# Antibody replacements at the surface of PuuR

The target is the HTH-type transcriptional regulator PuuR from Gordonia insulae, possibly a single domain of it: MERLNEGVENQPTDGGRENPAPLGAALRVARRARALTLQQVASAVGISASALSQIENGKTQPTMKRLYDLVEFLDVPLDEVFGGGVDVEVGSVLVSRTGDHTEIALEDGVVWKQINPPDESHTEVLVVDYPPGARTSDSTEFIRHRGRETGYVLSGTLVIELGEVIHTISRGDSITFDSSVPHRVSNPHEVAAQAVWVTFAHNAPVR

The starting antibody Fv, with each chain numbered sequentially, is: VH: QVQLQQSGPELVRPGVSVKISCKGSGYSLLDADSHWVKQSHAESLEWIGVIVPRYNLLNYNQKFKDKATMTVDISSSTAYLELARLTSEDSAIYYCARYDLEEPPTKYWGQGTLVTVSS VL: DIVMTQTPKFLLVSAGDKVTITCKASQSIKKAITWYQQKPGQSPKLLIYYASNRFAGVPDRFTGSGYGTDFTFTISTVQAEDLAVYFCQQLQEYPPTFGGGTKVEIK

Predicted structure:
């Protein structure tokens, strides 16, 4: 499957930085490829057709939960919404430079940066920026998706809610869990946070 | 309305400890980021650390890790800063500050507590 | 630790002048910078957060800008009541360090 758009920055900028990767366009391409209407997709994920149209046209940014809901319903690999990458047809060493990573801007200023090229291992490696006060969604929404993930904190502090248990992890700490467990990641603090997240395909028959 | 009231000035001898209080009203200390800041002179602010009870966050500036101890008493809505083995270099104004994640985000400061270490 | 280099250290200006204060971070802090005003005998007061957002009640003459390592705070037409020390603080990583401060005096 050919990648959607190269990382072209089209999100609003503050301070002059440009961010590539029109997430909305990738979602629209995926929806239309499956012959689904705005209303059909919007209804399935619990939003209005107008709200979905605004996301597709880049007028608004989705929450992390909303993005996962859309990706799950459309049955689209996450790397397709990043749009671009390097060709990995050859078994050579692949270096991805800081300026070449595709970024996706989400609500509350959260930024996902894909740092690994797509491959058949179904491993996603993201560096995620959590500005001060960033939350994955409102206080009542938890995320779940297929796979198993490990987070490692590069700077700051993150709050990870797994079910009813709260885990606080800081620089140098790691956490590993089954992504199908309801979870919520937030930075409710005044200082920004940054973490690496590695997600693996989960093939266990029962969990 | 959020207000932070700090304990009064301290005049102490070298080598002793002091404990500064910061009593809040108008919100729960459980969810607030409680910061402590040292001001040695008008143009020198240093962050000492932050404590947040709900998230078990306790983070010290490494410079102050052997000098300062932060605690909270949620039932009285009071945060504490204890300074150990005081020297003249510890003479300063100490502020508590609380970060409130509202729209817009808000930061409240106590009035400051002057600590003077006499020789 | 991220070093915040704040310039100038002091300014002596007349009412109505434009004041420009800069902070340079030793590494990128994106937009994670806050500006404070501390009037004589008072505790610090939040003016600008996240590089360019004015806090509620802060007059329009106070503005902030910048991204990455270079940040600017401006008072477009300074007034007598703006006599204070101004500080930047980075909020990108712990410890959230302050700039060295700028004392603004009015002639």
């Amino acid at each position: 499957m050919e990648r959607l758009n190269e990382g072209v920055e089209n999100q609003p900028t503050d301070g002059g930085r440009e961010n590539p990767a029109p997430l909305g366009a990738a979602l629209r391409v995926a929806r239309r490829a499956r012959a689904l209407t705005l209303q059909q997709v919007a209804s399935a994920v619990g939003i209005s057709a107008s709200a979905l149209s605004q996301i597709e046209n880049g007028k608004t940014q989705p929450t992390m939960k909303r993005l996962y809901d859309l990706v799950e319903f459309l049955d689209v690999p996450l790397d397709e919404v990043f749009g671009g990458g390097v060709d990995v047809e050859v078994g050579s060493v692949l270096v991805s430079r800081t300026g070449d990573h595709t970024e996706i801007a989400l609500e509350d200023g959260v930024v996902w940066k894909q740092i690994n090229p797509p491959d058949e291992s179904h491993t996603e490696v993201l560096v995620v920026d959590y500005p001060p006060g960033a939350r994955t969604s409102d206080s009542t929404e938890f995320i779940r998706h297929r796979g198993r993930e490990t987070g490692y904190v590069l700077s700051g502090t993150l709050v990870i809610e797994l079910g009813e248990v709260i885990h606080t992890i800081s620089r140098g700490d790691s956490i590993t869990f089954d992504s199908s467990v309801p979870h919520r990641v937030s930075n409710p603090h005044e200082v920004a946070a940054q973490a690496v997240w590695v997600t693996f395909a989960h093939n266990a028959p029962v969990r | 309305q959020v207000q932070l009231q700090q304990s009064g000035p301290e005049l102490v001898r070298p080598g002793v400890s002091v404990k500064i209080s910061c009593k809040g009203s108008g919100y729960s200390l459980l969810d607030a980021d409680s910061h402590w800041v040292k001001q040695s002179h008008a143009e020198s602010l240093e962050w000492i650390g932050v404590i947040v009870p709900r998230y078990n966050l306790l983070n010290y500036n490494q410079k102050f890790k052997d000098k300062a101890t932060m605690t909270v008493d949620i039932s009285s809505s009071t945060a504490y800063l204890e300074l150990a083995r005081l020297t003249s270099e510890d003479s300063a104004i100490y502020y508590c500050a609380r970060y409130d994640l509202e729209e817009p985000p808000t930061k409240y400061w106590g009035q400051g507590t002057l600590v003077t270490v006499s020789s | 630790d991220i070093v915040m280099t704040q310039t100038p250290k002091f300014l002596l200006v007349s009412a109505g002048d434009k004041v420009t204060i800069t902070c340079k971070a030793s590494q990128s802090i994106k937009k994670a910078i806050t500006w404070y005003q501390q009037k004589p005998g008072q505790s610090p007061k939040l003016l600008i957060y996240y590089a360019s957002n004015r806090f509620a009640g802060v007059p329009d003459r106070f503005t902030g800008s910048g991204y990455g390592t270079d940040f600017t705070f401006t008072i477009s037409t300074v007034q007598a009541e703006d006599l204070a020390v101004y500080f930047c603080q980075q909020l990108q990583e712990y410890p959230p360090t302050f700039g060295g401060g700028t004392k603004v005096e009015i002639k």

Every structure and effect on binding here is a computer prediction rather than a measurement.

## The light-chain CDR3

With light-chain p.Tyr94Phe, predicted binding is weaker. Tyr94 rests against target Gly156 and Val191, whereas the Phe variant cannot be placed reliably on the target. Only the hydroxyl is removed, so that group may matter, although no hydrogen bond accounts for its role. The starting design remains the parent, the best design so far.

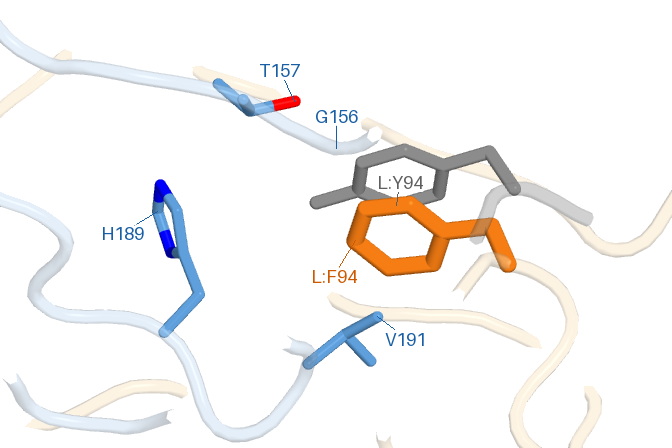
Light-chain p.Tyr94Phe near target Gly156 and Val191, with the old side chain gray, the new one orange and target residues blue. Only one of the repeated predictions is pictured each time, with dashes for its possible hydrogen bonds; the discussion ignores those that don't recur across predictions.

Light-chain p.Pro96Arg also weakens predicted binding and is dropped. Pro96 lies against target Val191, while Arg leaves the docking uncertain. A long, charged side chain is plausibly a poor substitute for a compact ring beside a hydrophobic valine.

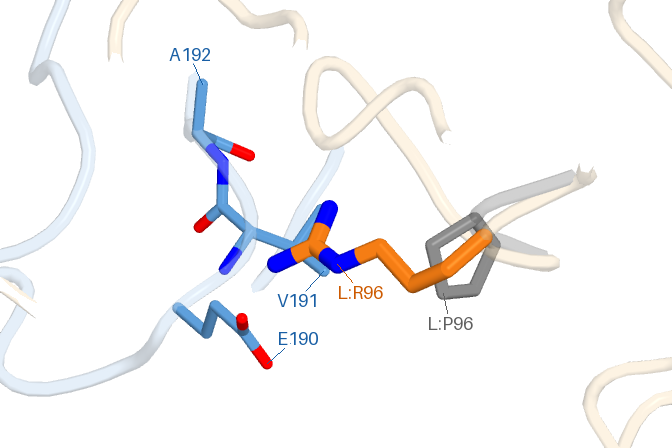
Light-chain p.Pro96Arg, laid onto the parent's pose, near target Glu190, Val191 and Ala192.

## The heavy-chain loops and light-chain position 94

Heavy-chain p.Pro104Gly gives stronger predicted binding. Neither residue at this CDR3 position keeps a contact with the target. Elsewhere, light-chain Ala32 comes to rest on target Pro132, while heavy-chain Asp33 loses its hydrogen bond to the backbone of target Glu190. Proline restricts a backbone and glycine frees it, so the loop may settle more comfortably. This variant becomes the parent.

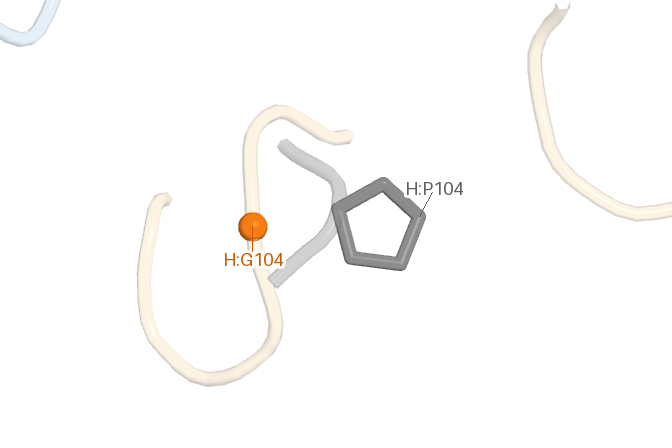
Heavy-chain p.Pro104Gly, with the old binder laid onto the new pose and no target residue close enough to draw.

Predicted binding is essentially unchanged by heavy-chain p.Ser34Thr. Neither side chain at this CDR1 position engages the target steadily, so the added methyl group has no apparent partner there. Ser34 stays.

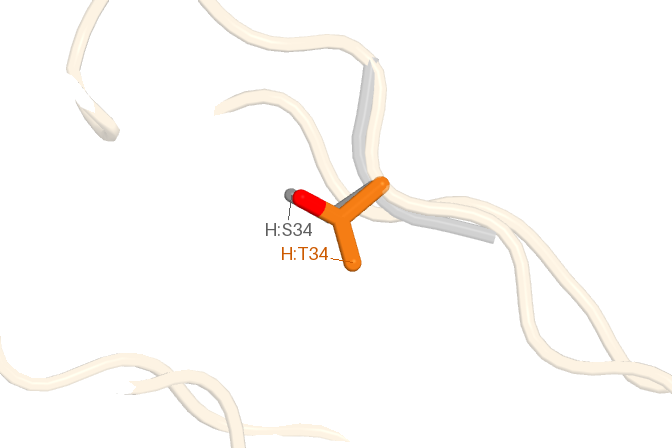
Heavy-chain p.Ser34Thr, with no target residue close enough to draw.

Heavy-chain p.Leu101Thr leaves predicted binding about level. In CDR3, Leu101 touches target Gly133, Arg135 and Pro188, and its backbone hydrogen-bonds to Arg135. Thr gives up the packing but makes a hydrogen bond to Arg135. The site seems to accept either a hydrophobic or a small polar residue, and the parent keeps Leu.

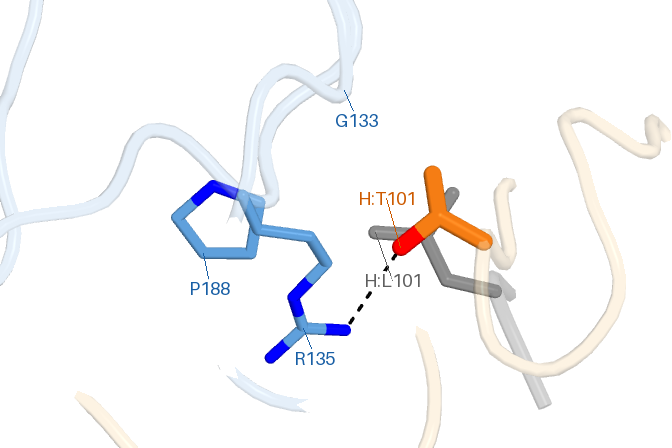
Heavy-chain p.Leu101Thr near target Gly133, Arg135 and Pro188.

For light-chain p.Tyr94His, predicted binding is much weaker. The tyrosine's fit against target Gly156 and Val191 gives way to a complex with no dependable arrangement. Histidine's smaller, more polar ring may cover this patch poorly, and the replacement is discarded.

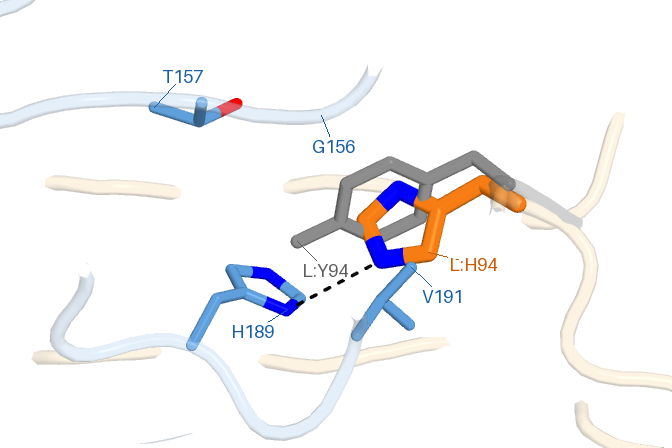
Light-chain p.Tyr94His near target Gly156, Thr157, His189 and Val191.

## The heavy-chain CDR3 and CDR2

Predicted binding is stronger with heavy-chain p.Pro105Arg. Neither Pro nor Arg holds a steady target contact, so no salt bridge from the new charge explains the result. Nearby, the backbone of heavy-chain Glu102 gains a hydrogen bond to target Arg135. In heavy-chain CDR2, Leu57 trades target His189 for Thr168, and Tyr55 loses both its contact with target Pro188 and its backbone hydrogen bond to Thr168.

These mixed changes do not settle the cause, though removing another proline may relax CDR3 further. Arg105 joins Gly104 in the new parent.

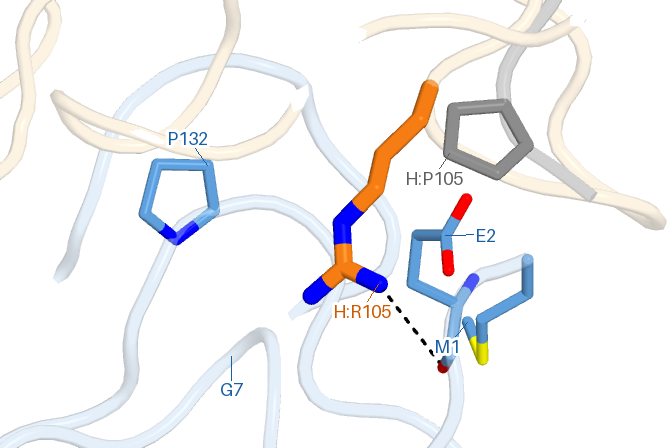
Heavy-chain p.Pro105Arg with target Met1, Glu2, Gly7 and Pro132.

Heavy-chain p.Tyr99Leu makes predicted binding weaker. Tyr99 in CDR3 spans target His189 and Glu190, but Leu reaches only Glu190, and the antibody shifts on the target. Heavy-chain Val52 loses target His189, heavy-chain Lys107 stops packing against target Glu190, and the heavy-chain Glu102 bond to target Arg135 disappears. Light-chain Lys30 also ends up near target Lys113, a like charge. The broad aromatic ring appears to help set the whole antibody's position, and it is retained.

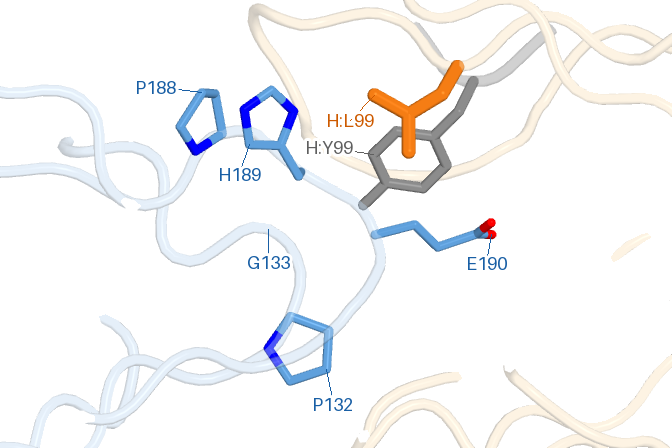
Heavy-chain p.Tyr99Leu near target Pro188, His189 and Glu190.

Heavy-chain p.Val52Ser strengthens predicted binding. Val52 in CDR2 presses on target His189, which the smaller Ser only grazes. Its neighbors, however, recover earlier contacts: heavy-chain Tyr55 regains target Pro188 and the backbone hydrogen bond to target Thr168, and heavy-chain Leu57 returns to His189. Both stop packing against Thr168. A small side chain may give the rest of the loop room to seat itself, making the lost direct contact worthwhile. Ser52 is carried forward with Gly104 and Arg105.

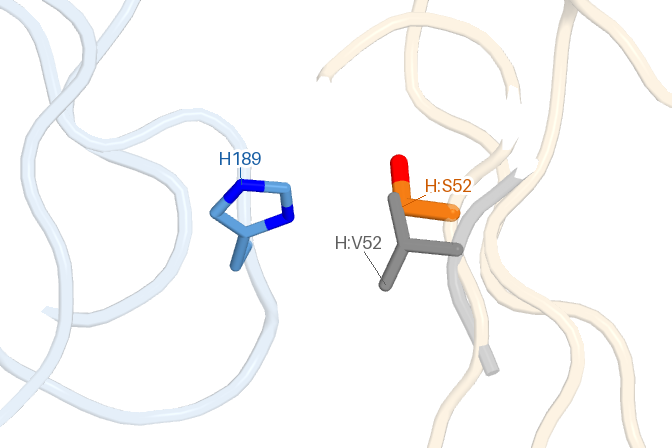
Heavy-chain p.Val52Ser beside target His189.

## The light-chain loops and heavy-chain position 52

Light-chain p.Ala32Met makes little difference to predicted binding. Ala32 in CDR1 touches target Pro132, and the longer Met reaches both Pro132 and Ala192. Light-chain Tyr50 also gains a hydrogen bond to the Pro132 backbone. There seems to be room for a larger residue here, but the added contacts bring no clear benefit, and Ala32 stays.

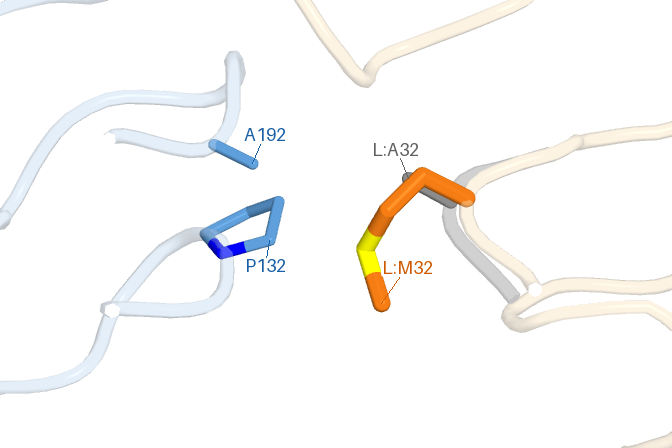
Light-chain p.Ala32Met near target Pro132 and Ala192.

Light-chain p.Tyr94Gln yields weaker predicted binding. Gln keeps the tyrosine's contact with target Val191 but loses Gly156, and a new contact between light-chain Leu91 and target Pro132 does not compensate. Glycine exposes a stretch of backbone that a flat ring can lie against, which a flexible amide probably does less well. The parent is unchanged.

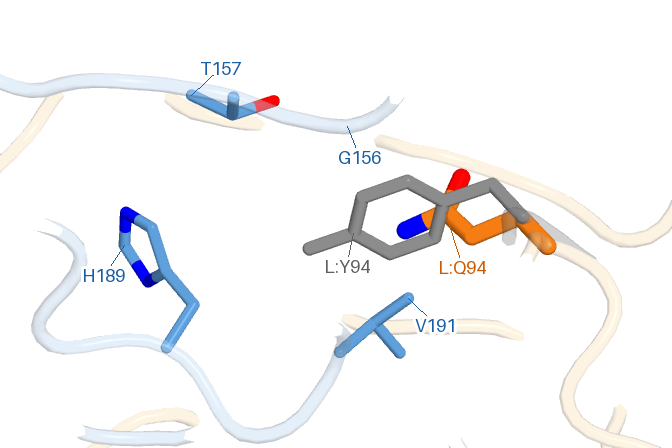
Light-chain p.Tyr94Gln near target Gly156 and Val191.

When light-chain p.Tyr94His is made in the current parent, predicted binding is again weaker, and Tyr stays. This time the complex can be placed, with His touching target Val191 but missing Gly156. That supports the idea that the shorter side chain cannot span the patch.

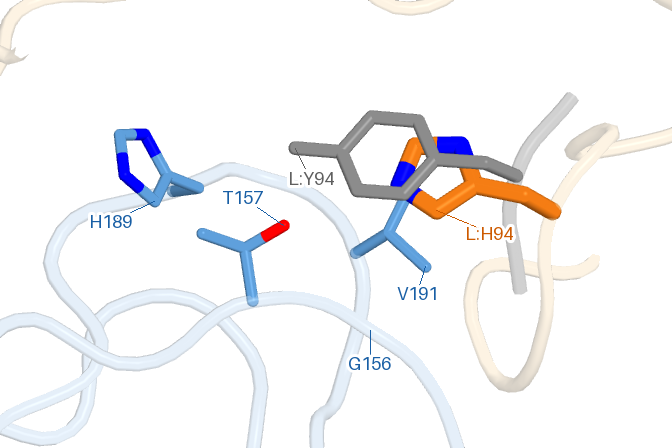
Light-chain p.Tyr94His in the current parent, near target Gly156 and Val191.

With light-chain p.Lys30Asp, predicted binding is about the same. Lys30 in CDR1 forms a salt bridge with target Asp129, while Asp has no lasting target contact. Exposed salt bridges often contribute little because water competes for both charges, which may be the case here. The parent keeps Lys30.

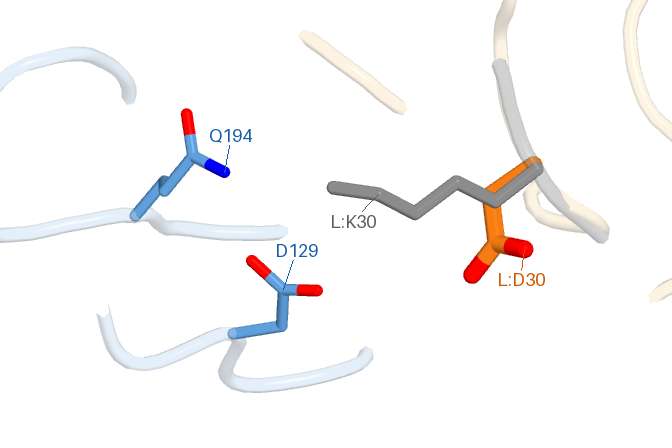
Light-chain p.Lys30Asp near target Asp129 and Gln194.

Predicted binding is weaker with heavy-chain p.Ser52Glu, which is not kept. Glu packs against target His189, which Ser only brushes. Heavy-chain Asp33 gains packing on His189 and a hydrogen bond to the backbone of target Glu190, and heavy-chain His35 also hydrogen-bonds to Glu190. These gains do not explain the outcome. Confining a larger, charged group may be costly, consistent with Ser also outperforming Val here.

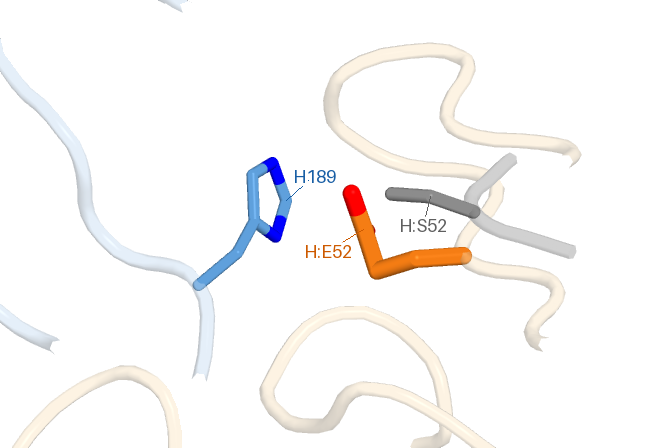
Heavy-chain p.Ser52Glu beside target His189.

Light-chain p.Tyr94Gly weakens predicted binding and is set aside. Without a side chain, the position loses target Gly156 and scarcely reaches Val191. Since Phe, His and Gln also fall short, the site seems to favor tyrosine's full combination of ring, length and hydroxyl.

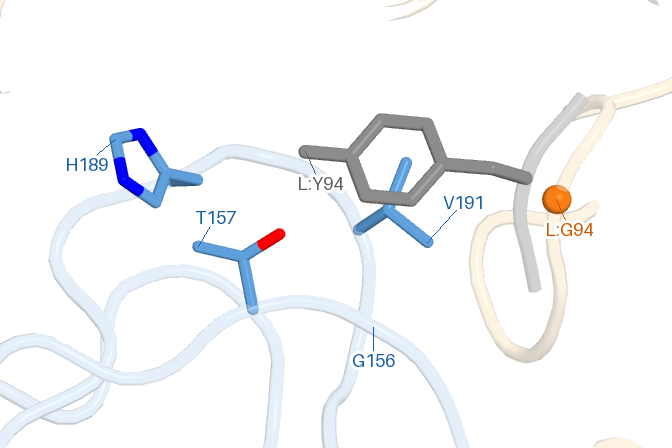
Light-chain p.Tyr94Gly near target Gly156 and Val191.

Light-chain p.Tyr50His has no clear effect on predicted binding. Tyr50 in CDR2 lies against target Pro131 and Pro132, a common pairing of aromatic and proline rings. His instead hydrogen-bonds to the Pro132 backbone. The two interactions appear roughly interchangeable, and Tyr50 is retained.

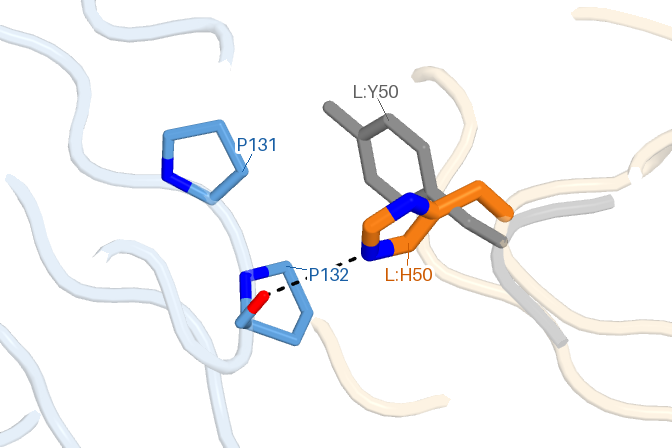
Light-chain p.Tyr50His near target Pro131 and Pro132.

## The PuuR surface as a whole

The best design carries heavy-chain p.Val52Ser + p.Pro104Gly + p.Pro105Arg. Its interface is modelled with confidence, and its predicted binding is much stronger than the starting design's.

Its sequence is: VH: QVQLQQSGPELVRPGVSVKISCKGSGYSLLDADSHWVKQSHAESLEWIGVISPRYNLLNYNQKFKDKATMTVDISSSTAYLELARLTSEDSAIYYCARYDLEEGRTKYWGQGTLVTVSS VL: DIVMTQTPKFLLVSAGDKVTITCKASQSIKKAITWYQQKPGQSPKLLIYYASNRFAGVPDRFTGSGYGTDFTFTISTVQAEDLAVYFCQQLQEYPPTFGGGTKVEIK

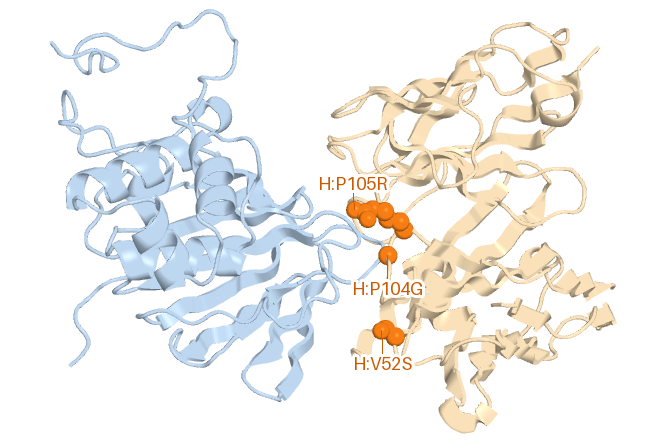
The whole final complex, with the target pale blue, the binder pale orange and side chains that differ from the start as orange spheres.

The predictions favor a binder that surrounds the target loop from Pro188 to Ala192. Aromatic heavy-chain Tyr99 covers target His189 and Glu190, while light-chain Tyr94 covers target Gly156 and Val191, with compact light-chain Pro96 also against Val191.

Several positions support this arrangement, although no replacement tests them. Heavy-chain Asp33 hydrogen-bonds to target His189, heavy-chain Lys107 pairs its charge with target Glu190, and light-chain Leu91 makes a backbone hydrogen bond with target Ala192. Heavy-chain Tyr55 and Leu57 flank His189 and extend onto the target's neighboring strands, Tyr55 at Val159, Ile166 and Thr168, and Leu57 at Thr157.

Heavy-chain positions 34 and 101 and light-chain positions 30, 32 and 50 tolerate the alternatives tried. The predicted gains come from residues with little or no target contact: a small Ser at heavy-chain 52, and Gly and Arg in place of the prolines at heavy-chain 104 and 105. The predictions argue against replacing light-chain Tyr94, shrinking heavy-chain Tyr99, or putting a large charged side chain at light-chain 96 or heavy-chain 52.